# Side-chain changes in a nanobody against a Sulfurimonas hemerythrin family protein

Target sequence: MQINDELKWNNVYSVGIESIDTQHKKLFEIVNRLFAIENTSDKTEEIKKILYEFSDYMRTHFDDEEKYMLSIGYPDIKEHILLHQNLVESLASVMNTPADIETIKTKMNVIAKEILVNHIVKEDTKILAHKLVKKYK

Starting nanobody (VHH) sequence: QVQLVESGGGLVQPGGRLRLSCAASGFHFGFISMQWYRQSPGTERELVAAIKPYRGTTDYGDSVKGRFTISRDNAKTTVYLEMNSLKPEDTATYYCSAQFLWDDYWGRGTQVTVSS

This is the structural model for those sequences.
Amino acid sequence: MQINDELKWNNVYSVGIESIDTQHKKLFEIVNRLFAIENTSDKTEEIKKILYEFSDYMRTHFDDEEKYMLSIGYPDIKEHILLHQNLVESLASVMNTPADIETIKTKMNVIAKEILVNHIVKEDTKILAHKLVKKYK
Amino acid sequence: QVQLVESGGGLVQPGGRLRLSCAASGFHFGFISMQWYRQSPGTERELVAAIKPYRGTTDYGDSVKGRFTISRDNAKTTVYLEMNSLKPEDTATYYCSAQFLWDDYWGRGTQVTVSS
Repeated sequence: MQINDELKWNNVYSVGIESIDTQHKKLFEIVNRLFAIENTSDKTEEIKKILYEFSDYMRTHFDDEEKYMLSIGYPDIKEHILLHQNLVESLASVMNTPADIETIKTKMNVIAKEILVNHIVKEDTKILAHKLVKKYK
Repeated sequence: QVQLVESGGGLVQPGGRLRLSCAASGFHFGFISMQWYRQSPGTERELVAAIKPYRGTTDYGDSVKGRFTISRDNAKTTVYLEMNSLKPEDTATYYCSAQFLWDDYWGRGTQVTVSS
């Protein structure tokens, strides 16, 4: 419950690229919709739909970000792609392992907190830092 | 509409090679694991190879390790099985499979026959 209330966009998550920031905001919206659904068995199809939306959006986002990193010659692109691989594997595990809705939400809470928030704050902002260093050299 | 379609099977001599393809549609291809299984008459289906989502790692059954290679092309939404050094024991119907949103999906299979 409190994690849903705390998963809100603010400027700490900005990487300074409007199109990428807009994508990150959509990810927060999808996660918040997931946590708003009741933990009852009649909501399974709604959960599946949201997990599908989450995976579709993340695929698009990771593809766009990897293309951008290539276009600017980002030096740590291989390491960043490995982080994307780990995120995809975590989400795929949730999608491919049947469980009750409470268990799905618990696993997605870990994914949302450690992967989307920490990945965005710790790793994606390094892309901006690289751009700024290159620009001023 | 979710669908898996295998192709590339056929008759080949021992020591030969084949490439199987599994075209996937209606999936979120980058977010699914894909597997190849095989089955000979009178036996249970046997896992041959698996590949994790996205750019994921691969795994193989002991009987094919070193001879078979699984790969994926996310742009073409297709998984491949390169089969080298084929043996009569590799004769089977080969199936691709995936789990997607808690359901199992299987192709209809493609026959591989290794015979002189």

The site on this hemerythrin family protein spans helical surfaces at Thr44 to Arg59 and Gln85 to Asn96, followed by a loop and the start of another helix. The binder approaches it through CDR1, CDR2 and CDR3. Numbering is sequential along each chain and follows no antibody scheme.

Every structure and every effect on binding reported here comes from computation, not experiment. Each mutant is built on and compared with the current lead, initially the starting design.

## 1. p.His28Arg, p.Gln99Thr and p.Leu101Met

Binder His28 in CDR1 lies against target Tyr52 and Asp56 and hydrogen-bonds to Ser55. In CDR3, Gln99 grazes target Asn96, while Leu101 contacts target Lys48 and Met95.

Taken together, these changes appear to disfavor predicted binding strongly, and they are dropped. The mutant has no reliable modelled placement, so the loss cannot be traced to any one change.

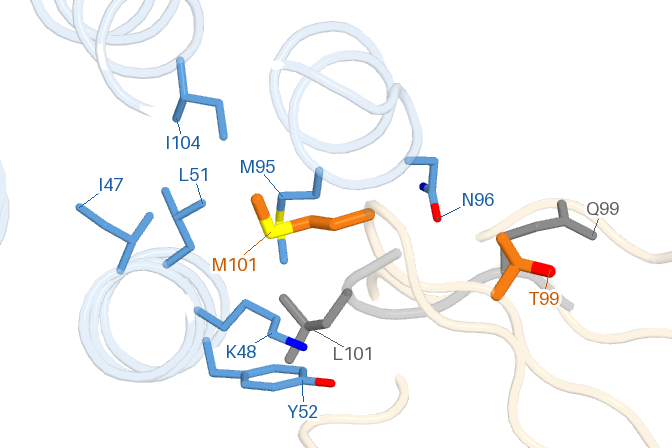
Changes p.Leu101Met and p.Gln99Thr near target Lys48, Met95 and Asn96, with old side chains gray, new ones orange and target residues blue. In every panel, a dashed line is a polar contact in that particular model; a bond that most other predictions lack is treated as absent in the text.

## 2. p.Trp102Thr

Binder Trp102 in CDR3 rests against target Thr44, Lys48, Asn96, Pro98 and Ile104, and hydrogen-bonds to the Met95 backbone.

Should this change be made, recognition of the target is predicted to deteriorate, so Trp102 stays. Threonine retains only target Pro98, which binder Gln99 now also touches. A small side chain probably cannot replace the broad surface of the indole ring.

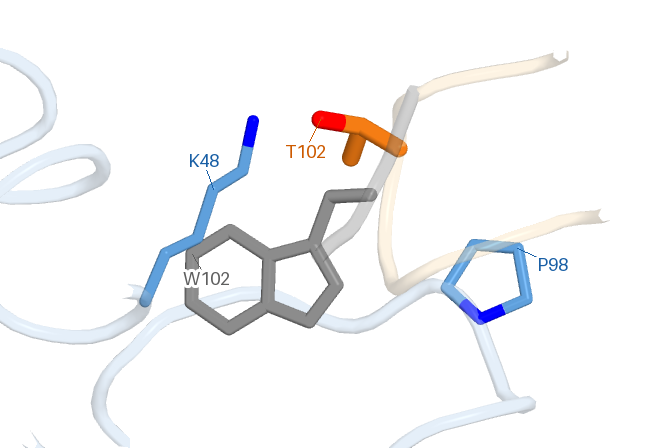
Change p.Trp102Thr beside target Lys48 and Pro98, with the old binder overlaid on the new pose.

## 3. p.Ser33Leu, p.Lys52Arg and p.Leu101Phe

Binder Ser33 (CDR1) and Lys52 (CDR2) only brush target Asn96 and Glu89, respectively. Binder Leu101 sits against target Lys48 and Met95.

The combination is a large predicted loss for binding and is discarded. No dependable pose emerges. All three replacements are bulkier, so crowding is possible but unconfirmed.

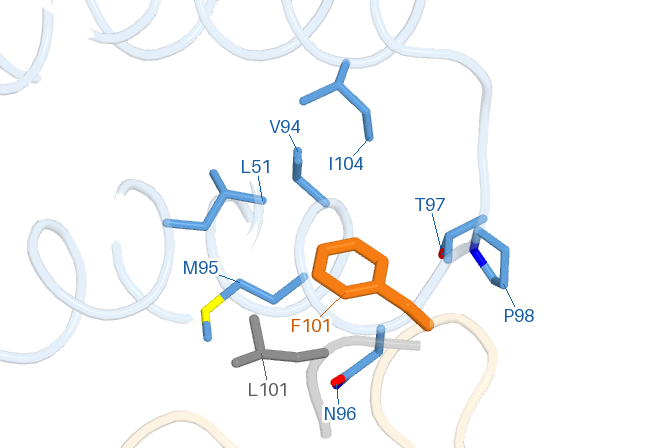
Change p.Leu101Phe near target Leu51, Met95 and Ile104, with the mutant overlaid on the earlier pose.

## 4. p.Tyr54Trp

Binder Tyr54 in CDR2 hydrogen-bonds to target Glu66 and leans on Gln85 and Val88.

Predicted binding holds steady versus the current lead, which is retained. Tryptophan keeps target Gln85 and Val88 but loses the hydrogen bond, suggesting that the bond is dispensable or that the larger ring compensates.

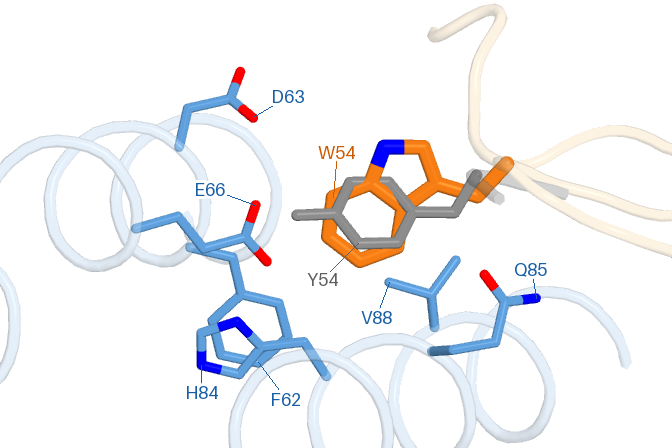
Change p.Tyr54Trp near target Glu66, Gln85 and Val88.

## 5. p.Phe31Leu, p.Phe100Met and p.Leu101Phe

Binder Phe31 in CDR1 nestles among target Ser55, Met58, Arg59, Val88 and Leu91. Binder Phe100 meets target Tyr52, and binder Leu101 meets target Lys48 and Met95.

This mutant is predicted to bind more loosely than the current lead and is set aside. Its placement is uncertain. Losing the well-surrounded Phe31 ring may matter, but no mutant tests that alone.

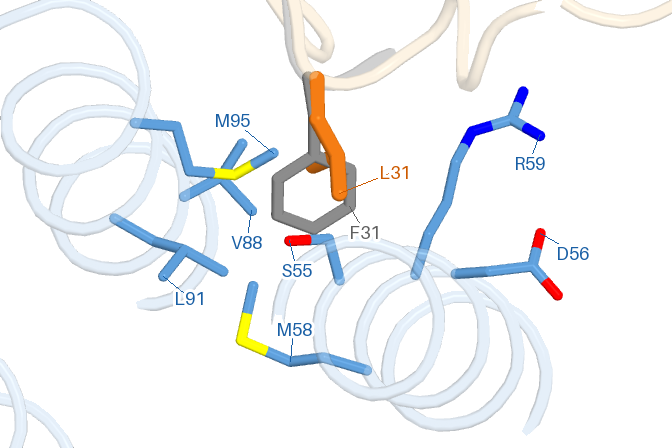
Change p.Phe31Leu among target Ser55, Met58, Arg59, Val88 and Leu91.

## 6. p.Lys52Arg, p.Pro53Thr and p.Arg55Asn

In CDR2, binder Lys52 skims target Glu89, Pro53 touches target Ala92, and Arg55 forms a salt bridge with target Glu66. The latter two also make backbone hydrogen bonds with target Gln85.

As a set, the changes appear binding-neutral in the model and are not adopted. Binder Arg52 and Thr53 make no lasting contact, Asn55 meets target Glu89, and binder Tyr54 moves to target Ala92. The original polar bonds of CDR2 therefore seem replaceable.

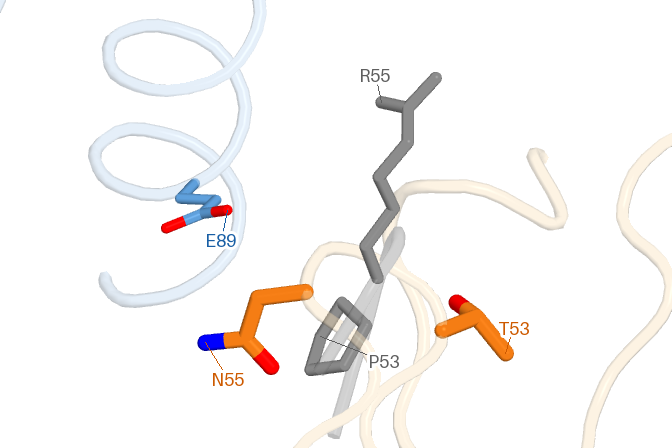
Changes p.Arg55Asn and p.Pro53Thr near target Glu89, with the old binder overlaid on the new pose.

## 7. p.Ile32Tyr

Binder Ile32 in CDR1 has no persistent contact with the target.

With this change, recognition is expected to deteriorate sharply, and the current lead stands. The mutant cannot be placed reliably, and the contacts offer no explanation. In this background, the larger ring may disturb the binder's own loops.

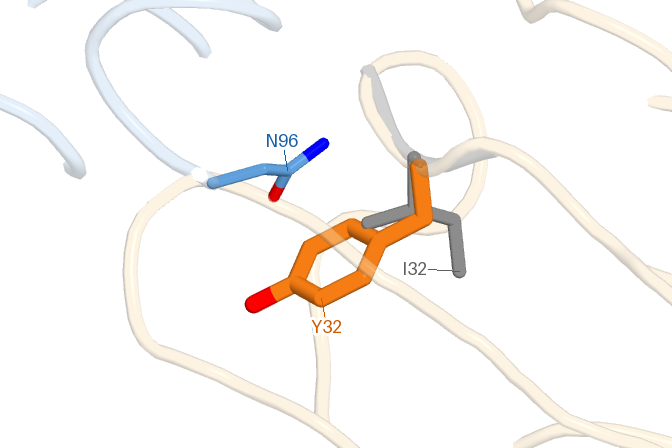
Change p.Ile32Tyr near target Asn96, with the mutant overlaid on the earlier pose.

## 8. p.Gly30Asp

Binder Gly30 in CDR1 makes only glancing contact with target Val88.

The change is predicted to be binding-neutral and is not kept. Aspartate remains just as marginal, apparently finding no partner for its charge. Elsewhere, binder Trp102 gains target Ile47, while binder Phe31 loses target Arg59.

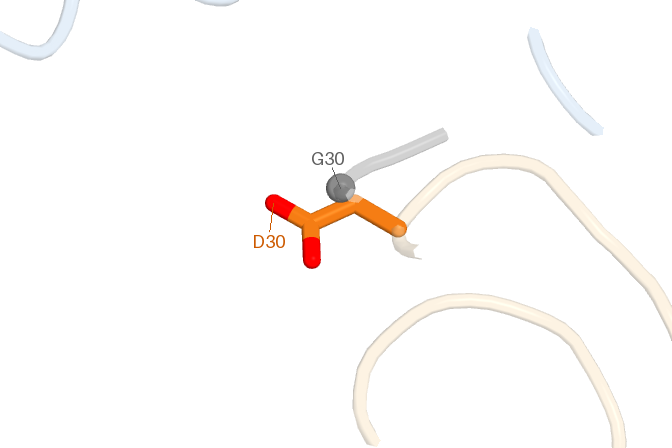
Change p.Gly30Asp, with no target residue close enough to be drawn.

## 9. p.His28Arg, p.Gly30Asp and p.Ser33Thr

Binder His28 contacts target Tyr52, Ser55 and Asp56. Binder Gly30 and Ser33 just reach target Val88 and Asn96, respectively.

Predicted binding improves greatly, and this mutant becomes the current lead. Binder Arg28 forms a salt bridge with target Asp56 and still touches Tyr52, though it approaches the like-charged Arg59. Binder Asp30 pairs with that arginine, and Thr33 makes a backbone hydrogen bond with target Asn96.

Matching the target's neighboring opposite charges plausibly helps. Since p.Gly30Asp alone is neutral and p.His28Arg also occurs in mutant 1, the credit belongs to the combination.

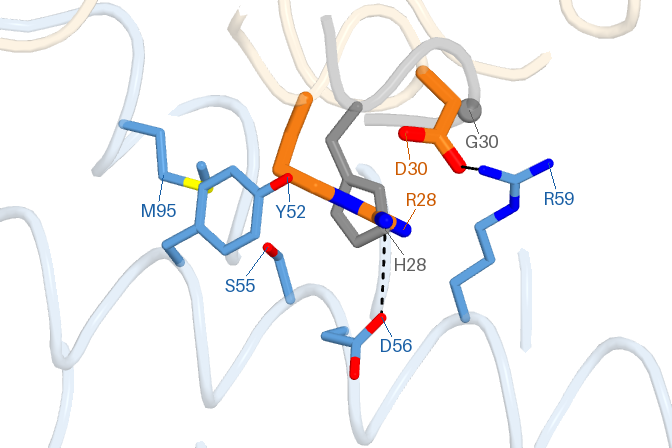
Changes p.His28Arg and p.Gly30Asp near target Tyr52, Asp56 and Arg59.

## 10. p.Arg55Glu

In the current lead, binder Arg55 lies along target Gln85 and forms a salt bridge with Glu89.

The mutant is predicted to bind less tightly and is not pursued. Glutamate holds no stable contact, probably because the acidic target Glu89 repels it.

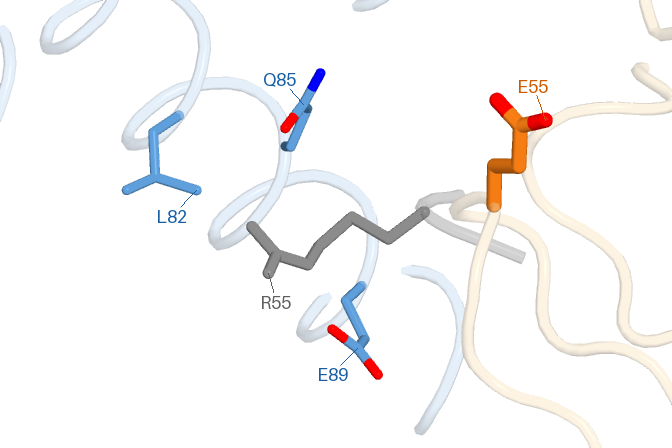
Change p.Arg55Glu near target Gln85 and Glu89.

## 11. p.Tyr54Val, p.Phe100Leu and p.Leu101Met

Binder Tyr54 covers target Gln85 and Val88. Binder Phe100 and Leu101 both touch target Lys48 and Met95, and Leu101 also reaches target Leu51 and Ile104.

Together, the changes appear to disfavor computed binding heavily and are dropped. Binder Val54 keeps tyrosine's partners and adds target Glu89, while binder Leu100 turns to target Tyr52. Binder Met101 misses target Ile104, and Trp102 loses target Pro98. A smaller side chain at position 54 or looser CDR3 packing could be responsible.

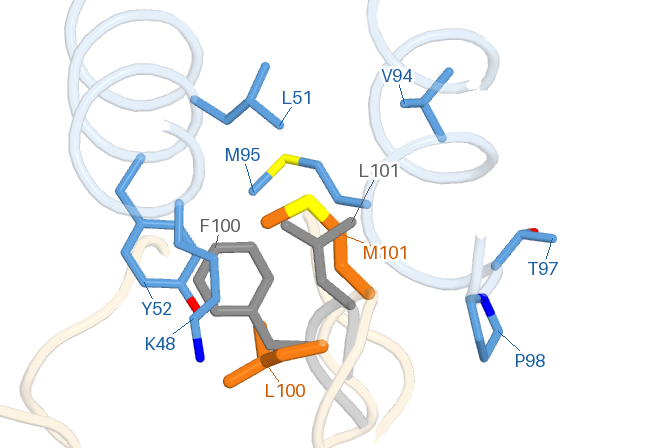
Changes p.Leu101Met and p.Phe100Leu near target Lys48, Tyr52 and Met95.

## 12. p.Arg28Asn, p.Tyr54Phe and p.Gln99Thr

Binder Arg28 pairs with target Asp56 and touches Tyr52 and Arg59. Binder Tyr54 contacts target Gln85 and Val88, and binder Gln99 contacts target Pro98.

Should these changes be made, predicted recognition declines, so the current lead remains. Binder Asn28 hydrogen-bonds to target Ser55 but cannot form the salt bridge, a plausible cost. Binder Phe54 preserves tyrosine's contacts, Thr99 shifts to target Asn96, and binder Thr33 loses its bond there.

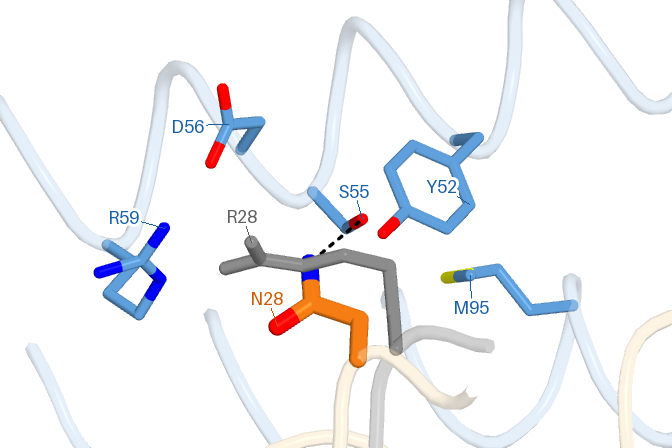
Change p.Arg28Asn near target Tyr52, Ser55 and Asp56.

## 13. p.Phe27Leu, p.Arg55Lys and p.Asp103Val

Binder Phe27 in CDR1 grazes target Tyr52, and binder Arg55 pairs with target Glu89. Binder Asp103 in CDR3 forms a salt bridge with target Lys48, close to the like-charged Glu45.

The set is a large predicted loss for binding and is discarded. Binder Leu27 and Val103 make no consistent contact, while Lys55 pairs with target Glu66 instead. Losing the bridge to target Lys48 may contribute, though that change is not isolated.

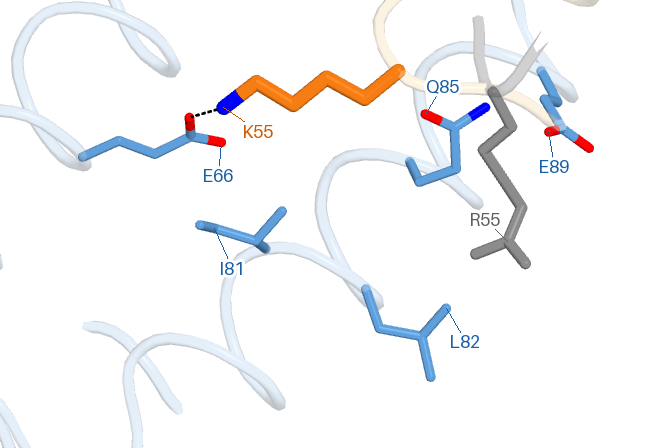
Change p.Arg55Lys near target Glu66, Gln85 and Glu89.

## 14. p.Ile32Tyr, p.Phe100Leu and p.Leu101Met

Binder Ile32 lightly brushes target Met95 and Asn96. Binder Phe100 contacts target Lys48 and Met95, as does Leu101, which also reaches target Leu51 and Ile104.

Predicted binding improves, making this mutant the current lead. Binder Tyr32 hydrogen-bonds to target Tyr52, and binder Leu100 fits against target Tyr52, Met95 and Asn96. Binder Met101 preserves leucine's contacts, while Phe31 trades target Val88 and Leu91 for Tyr52.

These same changes occur in mutants 7 and 11, so context evidently matters. One possibility is that the smaller Leu100 makes room for Tyr32.

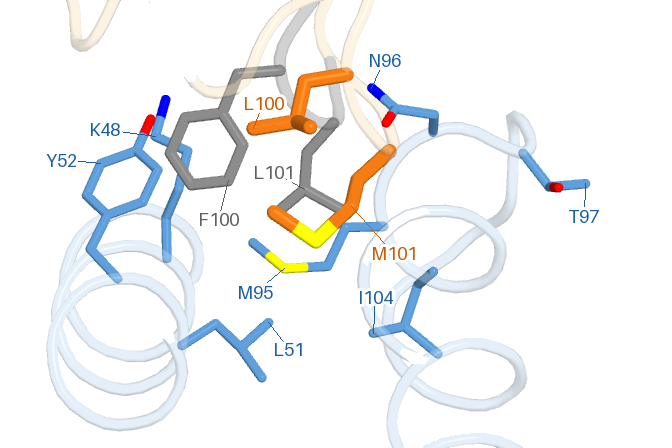
Changes p.Leu101Met and p.Phe100Leu near target Leu51, Tyr52, Met95 and Ile104.

## 15. p.Arg55Phe

Binder Arg55 now sits at the very edge of contact with target Gln85 and Glu89.

The mutant is predicted to bind more tightly and becomes the current lead. Phenylalanine settles against both residues, and binder Tyr54 leaves target Val88 and Glu89 to hydrogen-bond with Arg59. An uncharged ring can probably cover the aliphatic parts of these side chains without the repulsion inferred for glutamate.

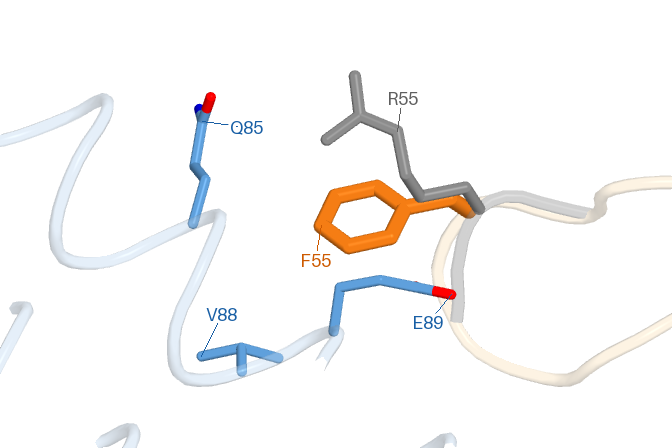
Change p.Arg55Phe near target Gln85, Val88 and Glu89.

## 16. p.Arg28Thr

Binder Arg28 rests on target Tyr52 and forms a salt bridge with Asp56, near the like-charged Arg59.

Taken on its own, the change appears to disfavor predicted binding strongly, so Arg28 stays. Threonine hydrogen-bonds to target Asp56 and touches Arg59, but the binder shifts and its Phe31 loses target Tyr52 and Met95. A restored bridge between binder Asp30 and target Arg59 does not compensate. Arginine's reach and charge probably help hold CDR1 in place.

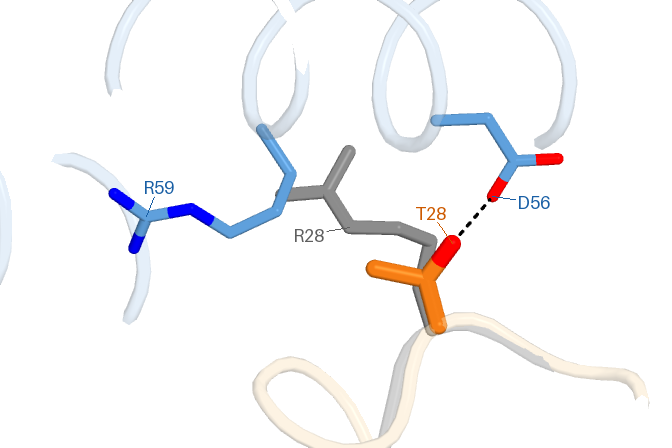
Change p.Arg28Thr near target Asp56 and Arg59, with the old binder overlaid on the new pose.

## The final design

The best design overall is mutant 15, with the sequence: QVQLVESGGGLVQPGGRLRLSCAASGFRFDFYTMQWYRQSPGTERELVAAIKPYFGTTDYGDSVKGRFTISRDNAKTTVYLEMNSLKPEDTATYYCSAQLMWDDYWGRGTQVTVSS

It carries p.His28Arg, p.Gly30Asp, p.Ile32Tyr, p.Ser33Thr, p.Arg55Phe, p.Phe100Leu and p.Leu101Met. Its interface is modelled with confidence, and its predicted binding is far better than that of the starting design.

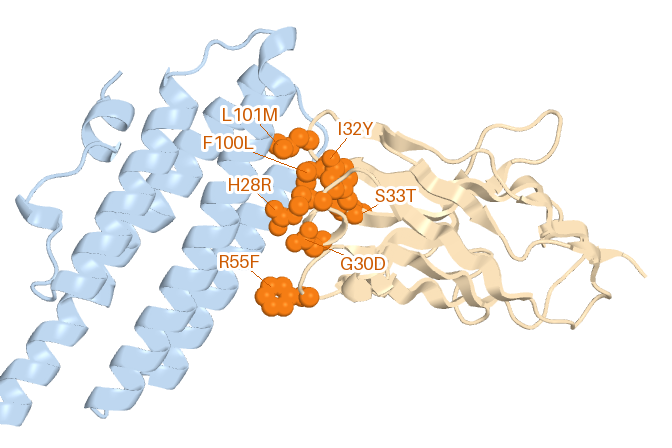
The whole final complex, with the target pale blue, the binder pale orange and side chains that differ from the start as orange spheres.

## What the predictions favor against this target

The predictions favor a hydrophobic CDR3. Binder Trp102 supplies a large ring against target Thr44, Ile47 and Ile104, while Leu100 and Met101 gather around target Met95. These two are favored in combination with binder Tyr32, which hydrogen-bonds to target Tyr52 beside the ring of binder Phe31.

Around this core, the predictions favor a long, positive side chain at binder position 28 for target Asp56, and aromatic rings at binder positions 54 and 55 for target Arg59, Gln85 and Glu89. Binder Thr33 bonding to target Asn96 and binder Asp103 pairing with target Lys48 are reasonable to retain, though neither is tested alone. The value of binder Asp30 is less clear, since it ends up near the like-charged target Asp56.

The predictions argue against short side chains at binder positions 28 and 102, an acid at position 55, and tyrosine at position 32 added alone to the starting design. Both mutants with phenylalanine at binder position 101 also fare poorly, although each carries other changes.